Q: The target is an archaeal hypoxanthine/guanine phosphoribosyltransferase: MSKLLEESLKTCPIVKRGEYHYFIHPISDGVPLVEPELLRDVSTRVIKMIDTDVDKIVTAEAMGIPIVTAVSIATDIPYVIMRKREYLLEGEIPVHQETGYSKGELYLNGINKGDKVIILDDVISTGGTLVAIINALKRAGADIKDVLCIIDRGNGQNIVEEKTGYKVKTIVKIEVVDGKVNILE

The starting design is a 92-residue minibinder: DKEVEEMKKEVAKGTAESLKKIIDFVERKEKENGLKGLAKVLEKLAEEADKSGSSDEITQFVTNAKNAKSKKGKERFERIKKVYKAYAEANQ

The predicted pose of the binder on its target:
């Protein structure tokens, strides 16, 4: 099995912004270049880890889109994209449905009650957005079969499981130490 | 079965020619027994793909075939099979 994801992570740039270090990578950022072989490596690993006998894949813009597109083409499973824009369609669900709306709200369309879905996204860090996504899909009446993020860079898996009961699968767990990405597995 | 062992060797080779042989094998067995009847064989081929680090195309094909359980899943597999055939033919 190819290790292109891990190899590319070990060599990607790190940017310091105040006290925070964040990596810049084609999977998480689309920068500098998204190679087809990298998308093939990632999509093959996703397909091995999820239940592909489902109705739809769900992701969020922006960087979930290349990943779900590659998986969709490889499996013939359609997908929906949660958008930052409201379309005001019947059945549209605000993902962060709390009394205090905040910048970066996502809107879910295209999910019917009883749909079997997979949530597929690029990175999990704190897990807060993923908790909101899971809850929005439950409000839509979806049957969530798997939750997968490509890169884990935090403790979000535990938070999501605690708050929702869903285990988050990941392909690679990383940390940023001394200006470099370390693969923790 | 000696035929299954031959296909495991093809999975390990990981070439476009191997992909074609694997597709032909699966199609023939599908006509004889259906995808359900192939379940154990497909599990063995998927295990070999993981163990040997086979090509992405072979791994994806075998995994999709293995996971095609529902009527909808089987219909999807039929559509993607055409894509893998075209890939195998183009890369010989």
């Amino acid at each position: 099995m190819s290790k292109l994801l891990e190899e590319s992570l070990k060599t990607c740039p790190i940017v310091k912004r105040g006290e925070y270090h964040y990596f810049i990578h084609p999977i998480s950022d689309g920068v500098p270049l998204v190679e087809p072989e990298l998308l093939r490596d990632v999509s093959t690993r996703v397909i091995k880890m999820i239940d592909t006998d489902v109705d739809k894949i769900v992701t969020a813009e922006a960087m979930g889109i290349p990943i779900v597109t590659a998986v969709s083409i490889a499996t013939d499973i359609p997908y929906v994209i949660m958008r930052k824009r409201e379309y005001l369609l019947e059945g549209e669900i605000p993902v962060h449905q709390e009394t205090g709306y905040s910048k970066g709200e996502l809107y879910l369309n295209g999910i019917n009650k009883g749909d079997k879905v997979i949530i597929l996204d690029d990175v999990i860090s704190t897990g807060g957005t993923l908790v909101a996504i899971i809850n929005a899909l439950k409000r839509a009446g979806a049957d969530i079969k798997d939750v997968l993020c490509i890169i884990d860079r935090g403790n979000g898996q535990n938070i999501v499981e605690e708050k929702t009961g869903y285990k988050v699968k990941t392909i690679v767990k990383i940390e940023v130490v001394d200006g470099k990405v370390n693969i923790l597995e | 079965d000696k035929e299954v062992e031959e296909m495991k060797k093809e999975v390990a080779k990981g070439t476009a020619e191997s992909l074609k042989k694997i597709i032909d094998f699966v199609e023939r067995k599908e006509k004889e027994n259906g995808l359900k009847g192939l379940a154990k064989v497909l599990e063995k081929l998927a295990e070999e793909a993981d163990k040997s680090g086979s090509s992405d195309e072979i791994t994806q094909f075998v995994t999709n075939a293995k996971n095609a359980k529902s009527k909808k899943g089987k219909e999807r597999f039929e559509r993607i099979k055409k894509v893998y055939k075209a890939y195998a033919e183009a890369n010989q």

Where do they meet?

A: The binder's fourth and fifth helices, and the loop between them, face the target's helical residues T44, I47, K48, A74 and T75 and its acidic loops around D53 and D76. All structures and binding effects here are model predictions, and experiments might disagree.

Q: How does K72R+R76N+I80Q change affinity for the target?

A: It probably lowers it sharply. In the starting design, binder K72 pairs with target D55, binder R76 hydrogen-bonds to the backbone of target V54, D55 and D76, and binder I80 rests against target T75 and D76. The candidate has no reliably predicted placement, and no single mutation can be blamed. The start remains the working design.

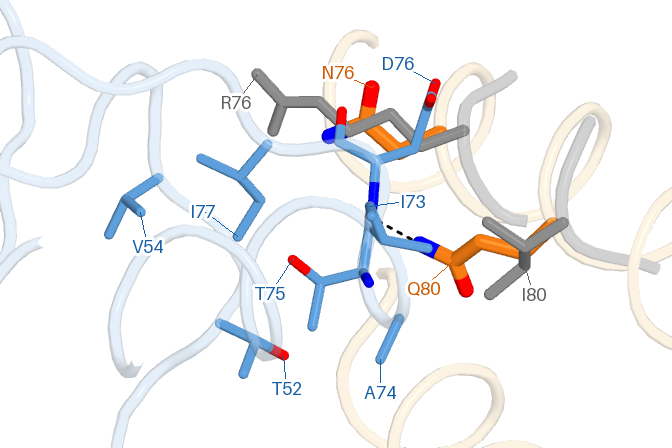
R76N+I80Q near target V54, T75 and D76, with old side chains gray, new ones orange and target residues blue. Each close-up shows one of several predicted models, with close polar atoms joined by dashes; the text counts only contacts that most of the models share.

Q: Is V83R expected to increase affinity?

A: Yes, an increase is expected. Valine at this fifth-helix position makes no lasting contact, whereas arginine hydrogen-bonds to target I73's backbone and forms a salt bridge with target D76. A longer, polar side chain seems to bring this edge of the site within reach. V83R joins the working design.

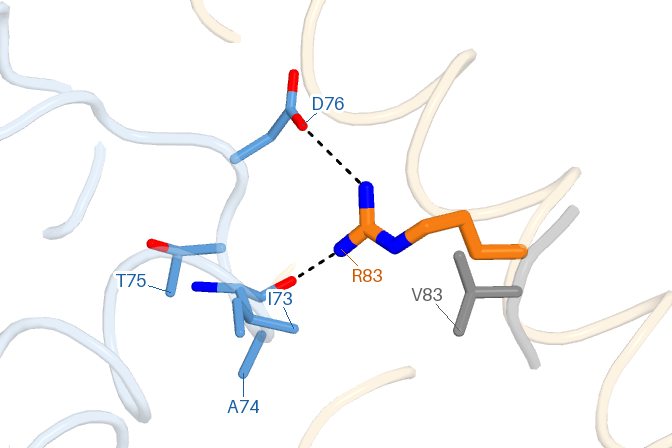
V83R beside target I73 and D76.

Q: Does R76I confer improved recognition of the target?

A: No, predicted recognition worsens greatly, and the binder has no dependable pose. Its R76 hydrogen-bonds to target V54's backbone and lies against target D76 and I77. Isoleucine, like the earlier asparagine, lacks arginine's reach and charge, which this pocket apparently needs. Arginine stays.

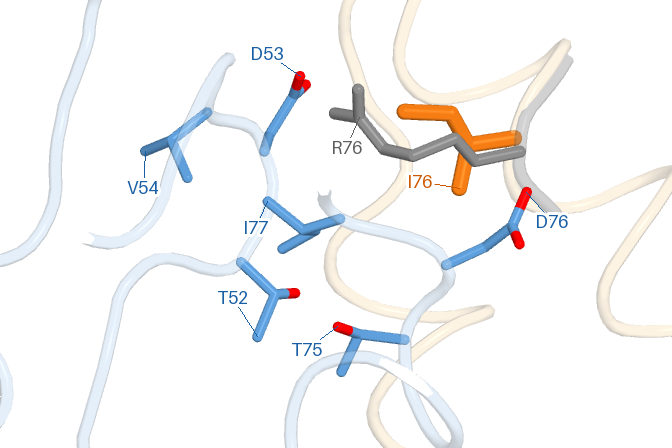
R76I near target V54, D76 and I77.

Q: True or false: G53N+K69R would cost the binder some of its binding.

A: False; it is predicted to gain binding. Both mutations lie in binder loops. Glycine only grazes target M1, while asparagine rests on it and hydrogen-bonds to its backbone. Arginine keeps lysine's backbone hydrogen bond to target D53, packs against that residue and adds salt bridges to target D51 and D53. Its broad, positive tip plausibly suits these acids, though either mutation could contribute. Both are kept.

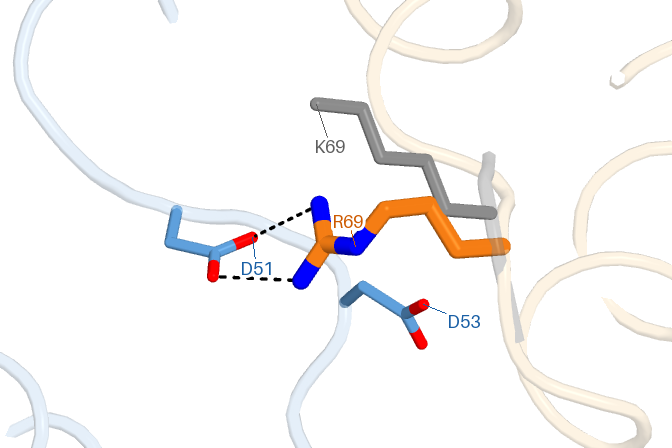
K69R beside target D51 and D53.

Q: How does D56L+R79K+I80V change affinity?

A: It probably lowers it a great deal. Leucine on the fourth helix still touches target R40 and T44 but cannot make aspartate's hydrogen bond to T44. On the fifth, lysine preserves the salt bridge to target D76, while valine keeps target T75 and loses D76. The missing hydrogen bond is a suspect, but is not isolated. None is adopted.

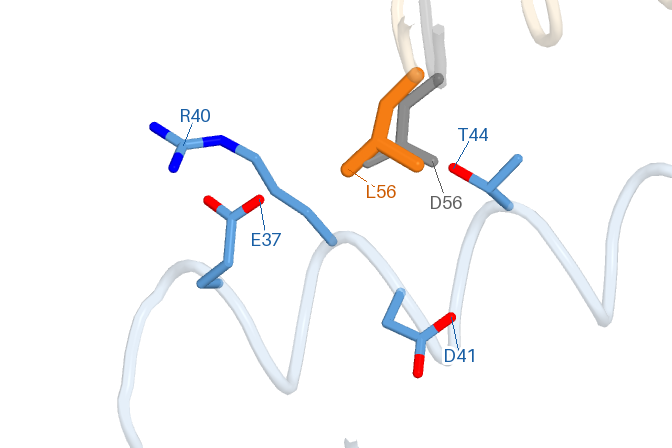
D56L near target R40, D41 and T44.

Q: Is N64I expected to increase affinity?

A: Yes, it is expected to rise. This fourth-helix asparagine hydrogen-bonds to target A74's backbone and touches target T75. Isoleucine gives up the bond and retains the packing, which suggests that a nonpolar surface against threonine is worth more here. N64I is carried forward.

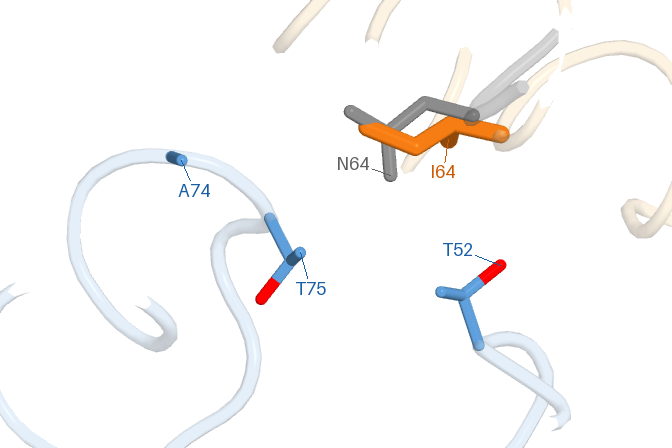
N64I beside target A74 and T75.

Q: Does I64S+N67Y improve recognition?

A: No, it is predicted to become much worse. Small, polar serine only brushes target T75 and its neighbors. One helical turn along, tyrosine leans on target T52 without asparagine's hydrogen bond. Either loss could matter, and added packing by binder Q60 and R79 does not appear to compensate. The working design stands.

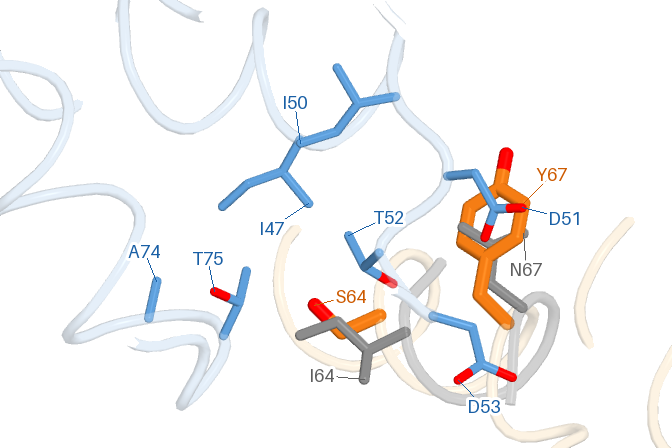
I64S+N67Y near target I47, T52 and T75.

Q: True or false: R79F+R83H would cost some binding.

A: True, the prediction is a loss. Both binder arginines form salt bridges with target D76. Phenylalanine merely rests against it, and histidine makes no consistent contact, also giving up target I73's backbone. Binder K72 loses its pairing with target D55, and binder I80 its contact with D76. Leaving that aspartate without either charged partner may be the problem. Both arginines remain.

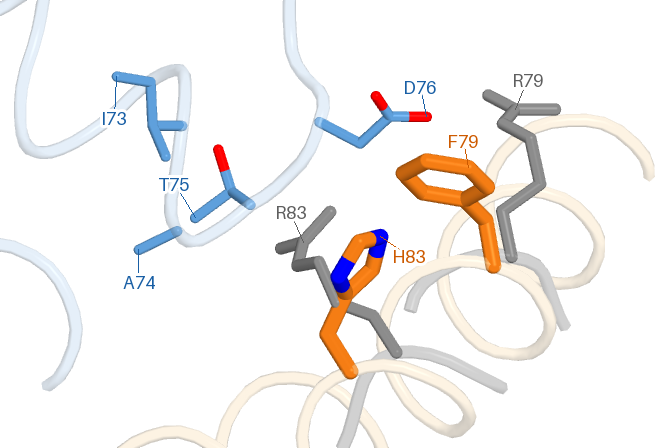
R79F+R83H near target I73 and D76.

Q: What does S70H do to affinity?

A: It probably lowers it. This loop serine hydrogen-bonds to target D53 through both backbone and side chain. Histidine keeps those bonds and adds packing, so the contacts do not explain the decline. Serine is retained.

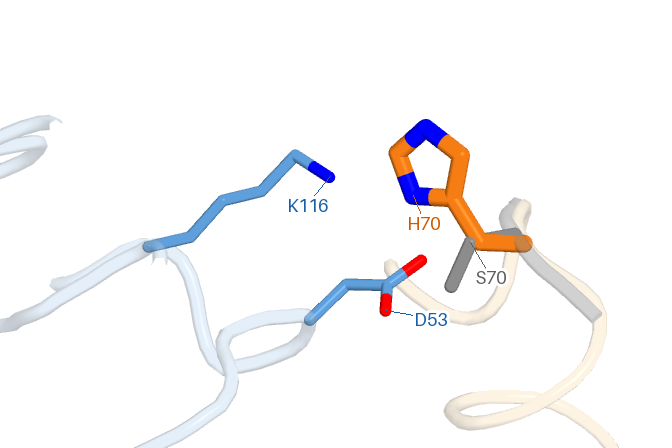
S70H with target D53 and K116.

Q: Is D56N expected to increase affinity?

A: No, essentially no change is expected. Asparagine preserves the hydrogen bond to target T44, adds another to target D41 and touches target R40. Taken with the leucine candidate, this suggests that hydrogen bonding matters more here than negative charge. The working design keeps aspartate.

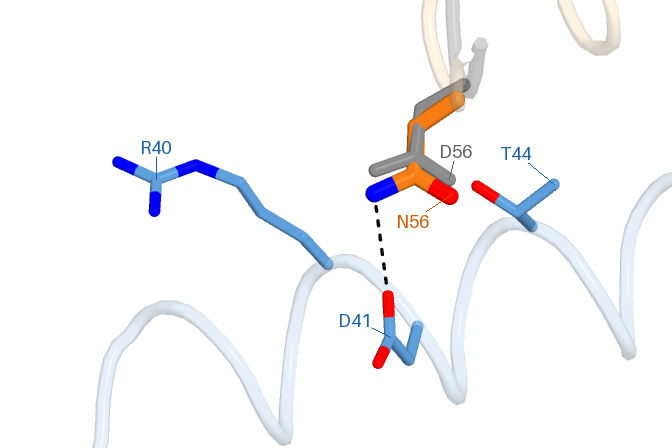
D56N beside target R40, D41 and T44.

Q: Does K44E+T63N+I80V confer better recognition?

A: Yes, predicted recognition improves. Binder position 44, on the third helix, has no stable target contact either way. Position 63 shifts from target I47 to K48, and valine 80 keeps target T75 while releasing D76. Binder Q60 gains packing on target T44, and binder N67 moves its hydrogen bond from target T52 to the backbone of target I50. No mutation stands out as the cause, but I80V now looks a less likely culprit in D56L+R79K+I80V. All three enter the working design.

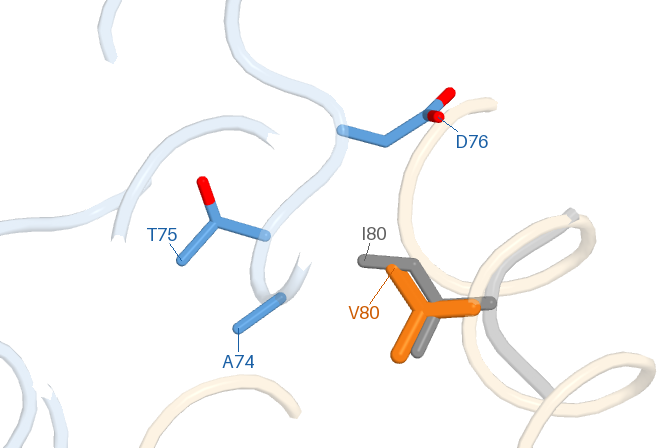
I80V near target T75 and D76.

Q: True or false: N53T would cost some binding.

A: False; predicted binding holds about level. In the current working design, this loop asparagine only skims target M1. Threonine packs on it and hydrogen-bonds to its backbone without evident benefit, so contact with the target's chain end may count for little. Asparagine stays.

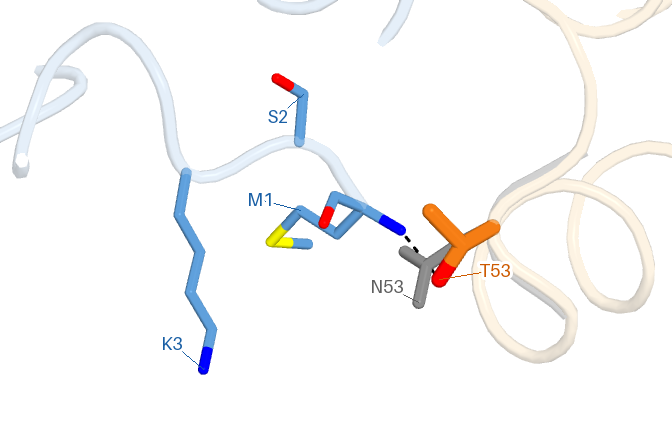
N53T near target M1, S2 and K3.

Q: How does Q60L+N67D change affinity?

A: It probably lowers it. Leucine keeps glutamine's packing on target T44 and I47 but loses the hydrogen bond to T44. Aspartate trades the backbone of target I50 for bonds to target T52, placing a negative charge close to target D51. Binder R69 gains a salt bridge to target D53, while binder T59 slips off T44. Charge repulsion and the lost T44 bond are both plausible causes. Neither mutation is kept.

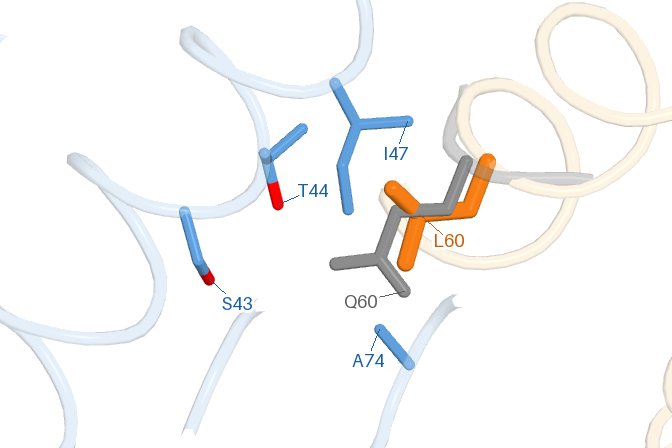
Q60L beside target T44 and I47.

Q: Is R83Q expected to increase affinity?

A: No, it is expected to stay about the same. Glutamine loses arginine's bonds to target I73 and D76, only just reaching I73 and A74. Binder Y84 picks up a hydrogen bond to target A74's backbone, while binder N67 loses its bond to target I50. The salt bridge from position 83 thus seems dispensable, at least with binder R79 present. The working design keeps arginine.

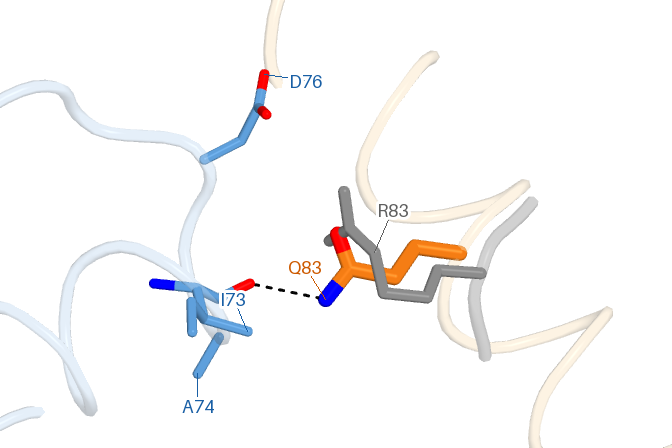
R83Q near target I73, A74 and D76.

Q: Does T59E improve recognition?

A: No; predicted recognition is essentially unaffected. This fourth-helix threonine packs on target T44 and K48. Glutamate leaves T44 and forms a salt bridge with K48, while binder D50 and I64 gain packing on target K48 and I47, respectively. Binder D50 already pairs with that lysine, so another acid may add little. Threonine remains.

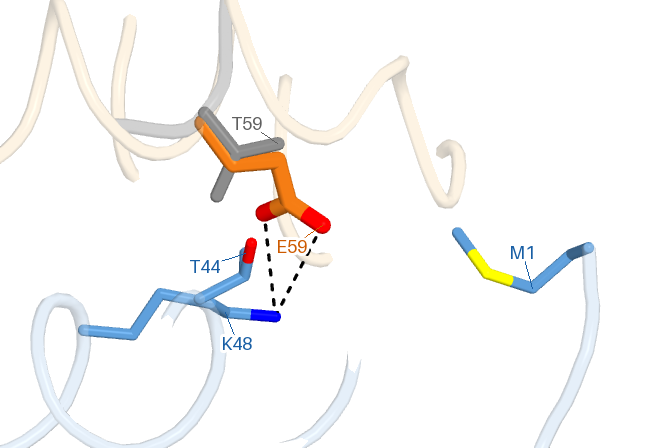
T59E beside target T44 and K48.

Q: Which design comes out best overall?

A: The one carrying K44E+G53N+T63N+N64I+K69R+I80V+V83R, which is predicted to bind far better than the start, with a confidently modelled interface.

Its sequence is: DKEVEEMKKEVAKGTAESLKKIIDFVERKEKENGLKGLAKVLEELAEEADKSNSSDEITQFVNIAKNARSKKGKERFERVKKRYKAYAEANQ

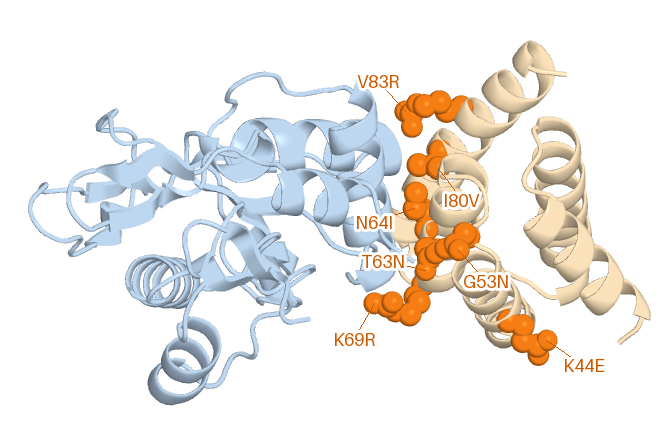
The final complex, with the target pale blue, the binder pale orange and side chains that differ from the start shown as orange spheres.

Q: What does this target want from a binder?

A: The predictions favor positive side chains facing its acidic loops. Arginine at binder position 76 has the clearest support, reaching the backbone of target V54 and D76. Around it, binder R69 pairs with target D51, K72 with target D55, and R79 and R83 with target D76, although glutamine serves about as well at 83.

Against target T75, they favor branched nonpolar residues: isoleucine at binder 64, with valine accommodated at 80. Elsewhere they favor hydrogen bonders, with aspartate or asparagine at 56 and glutamine at 60 for target T44, asparagine at 67 for target I50's backbone, and serine at 70 for target D53. Binder D50, T59 and N63 attend to target K48.

They disfavor isoleucine at binder 76, histidine at 70, and replacing the arginines at 79 and 83 together. On the weaker evidence of combined mutations, they also discourage leucine at 56 or 60, serine at 64, and tyrosine or aspartate at 67. Extra contacts with target M1 or K48 bring no clear predicted gain on their own.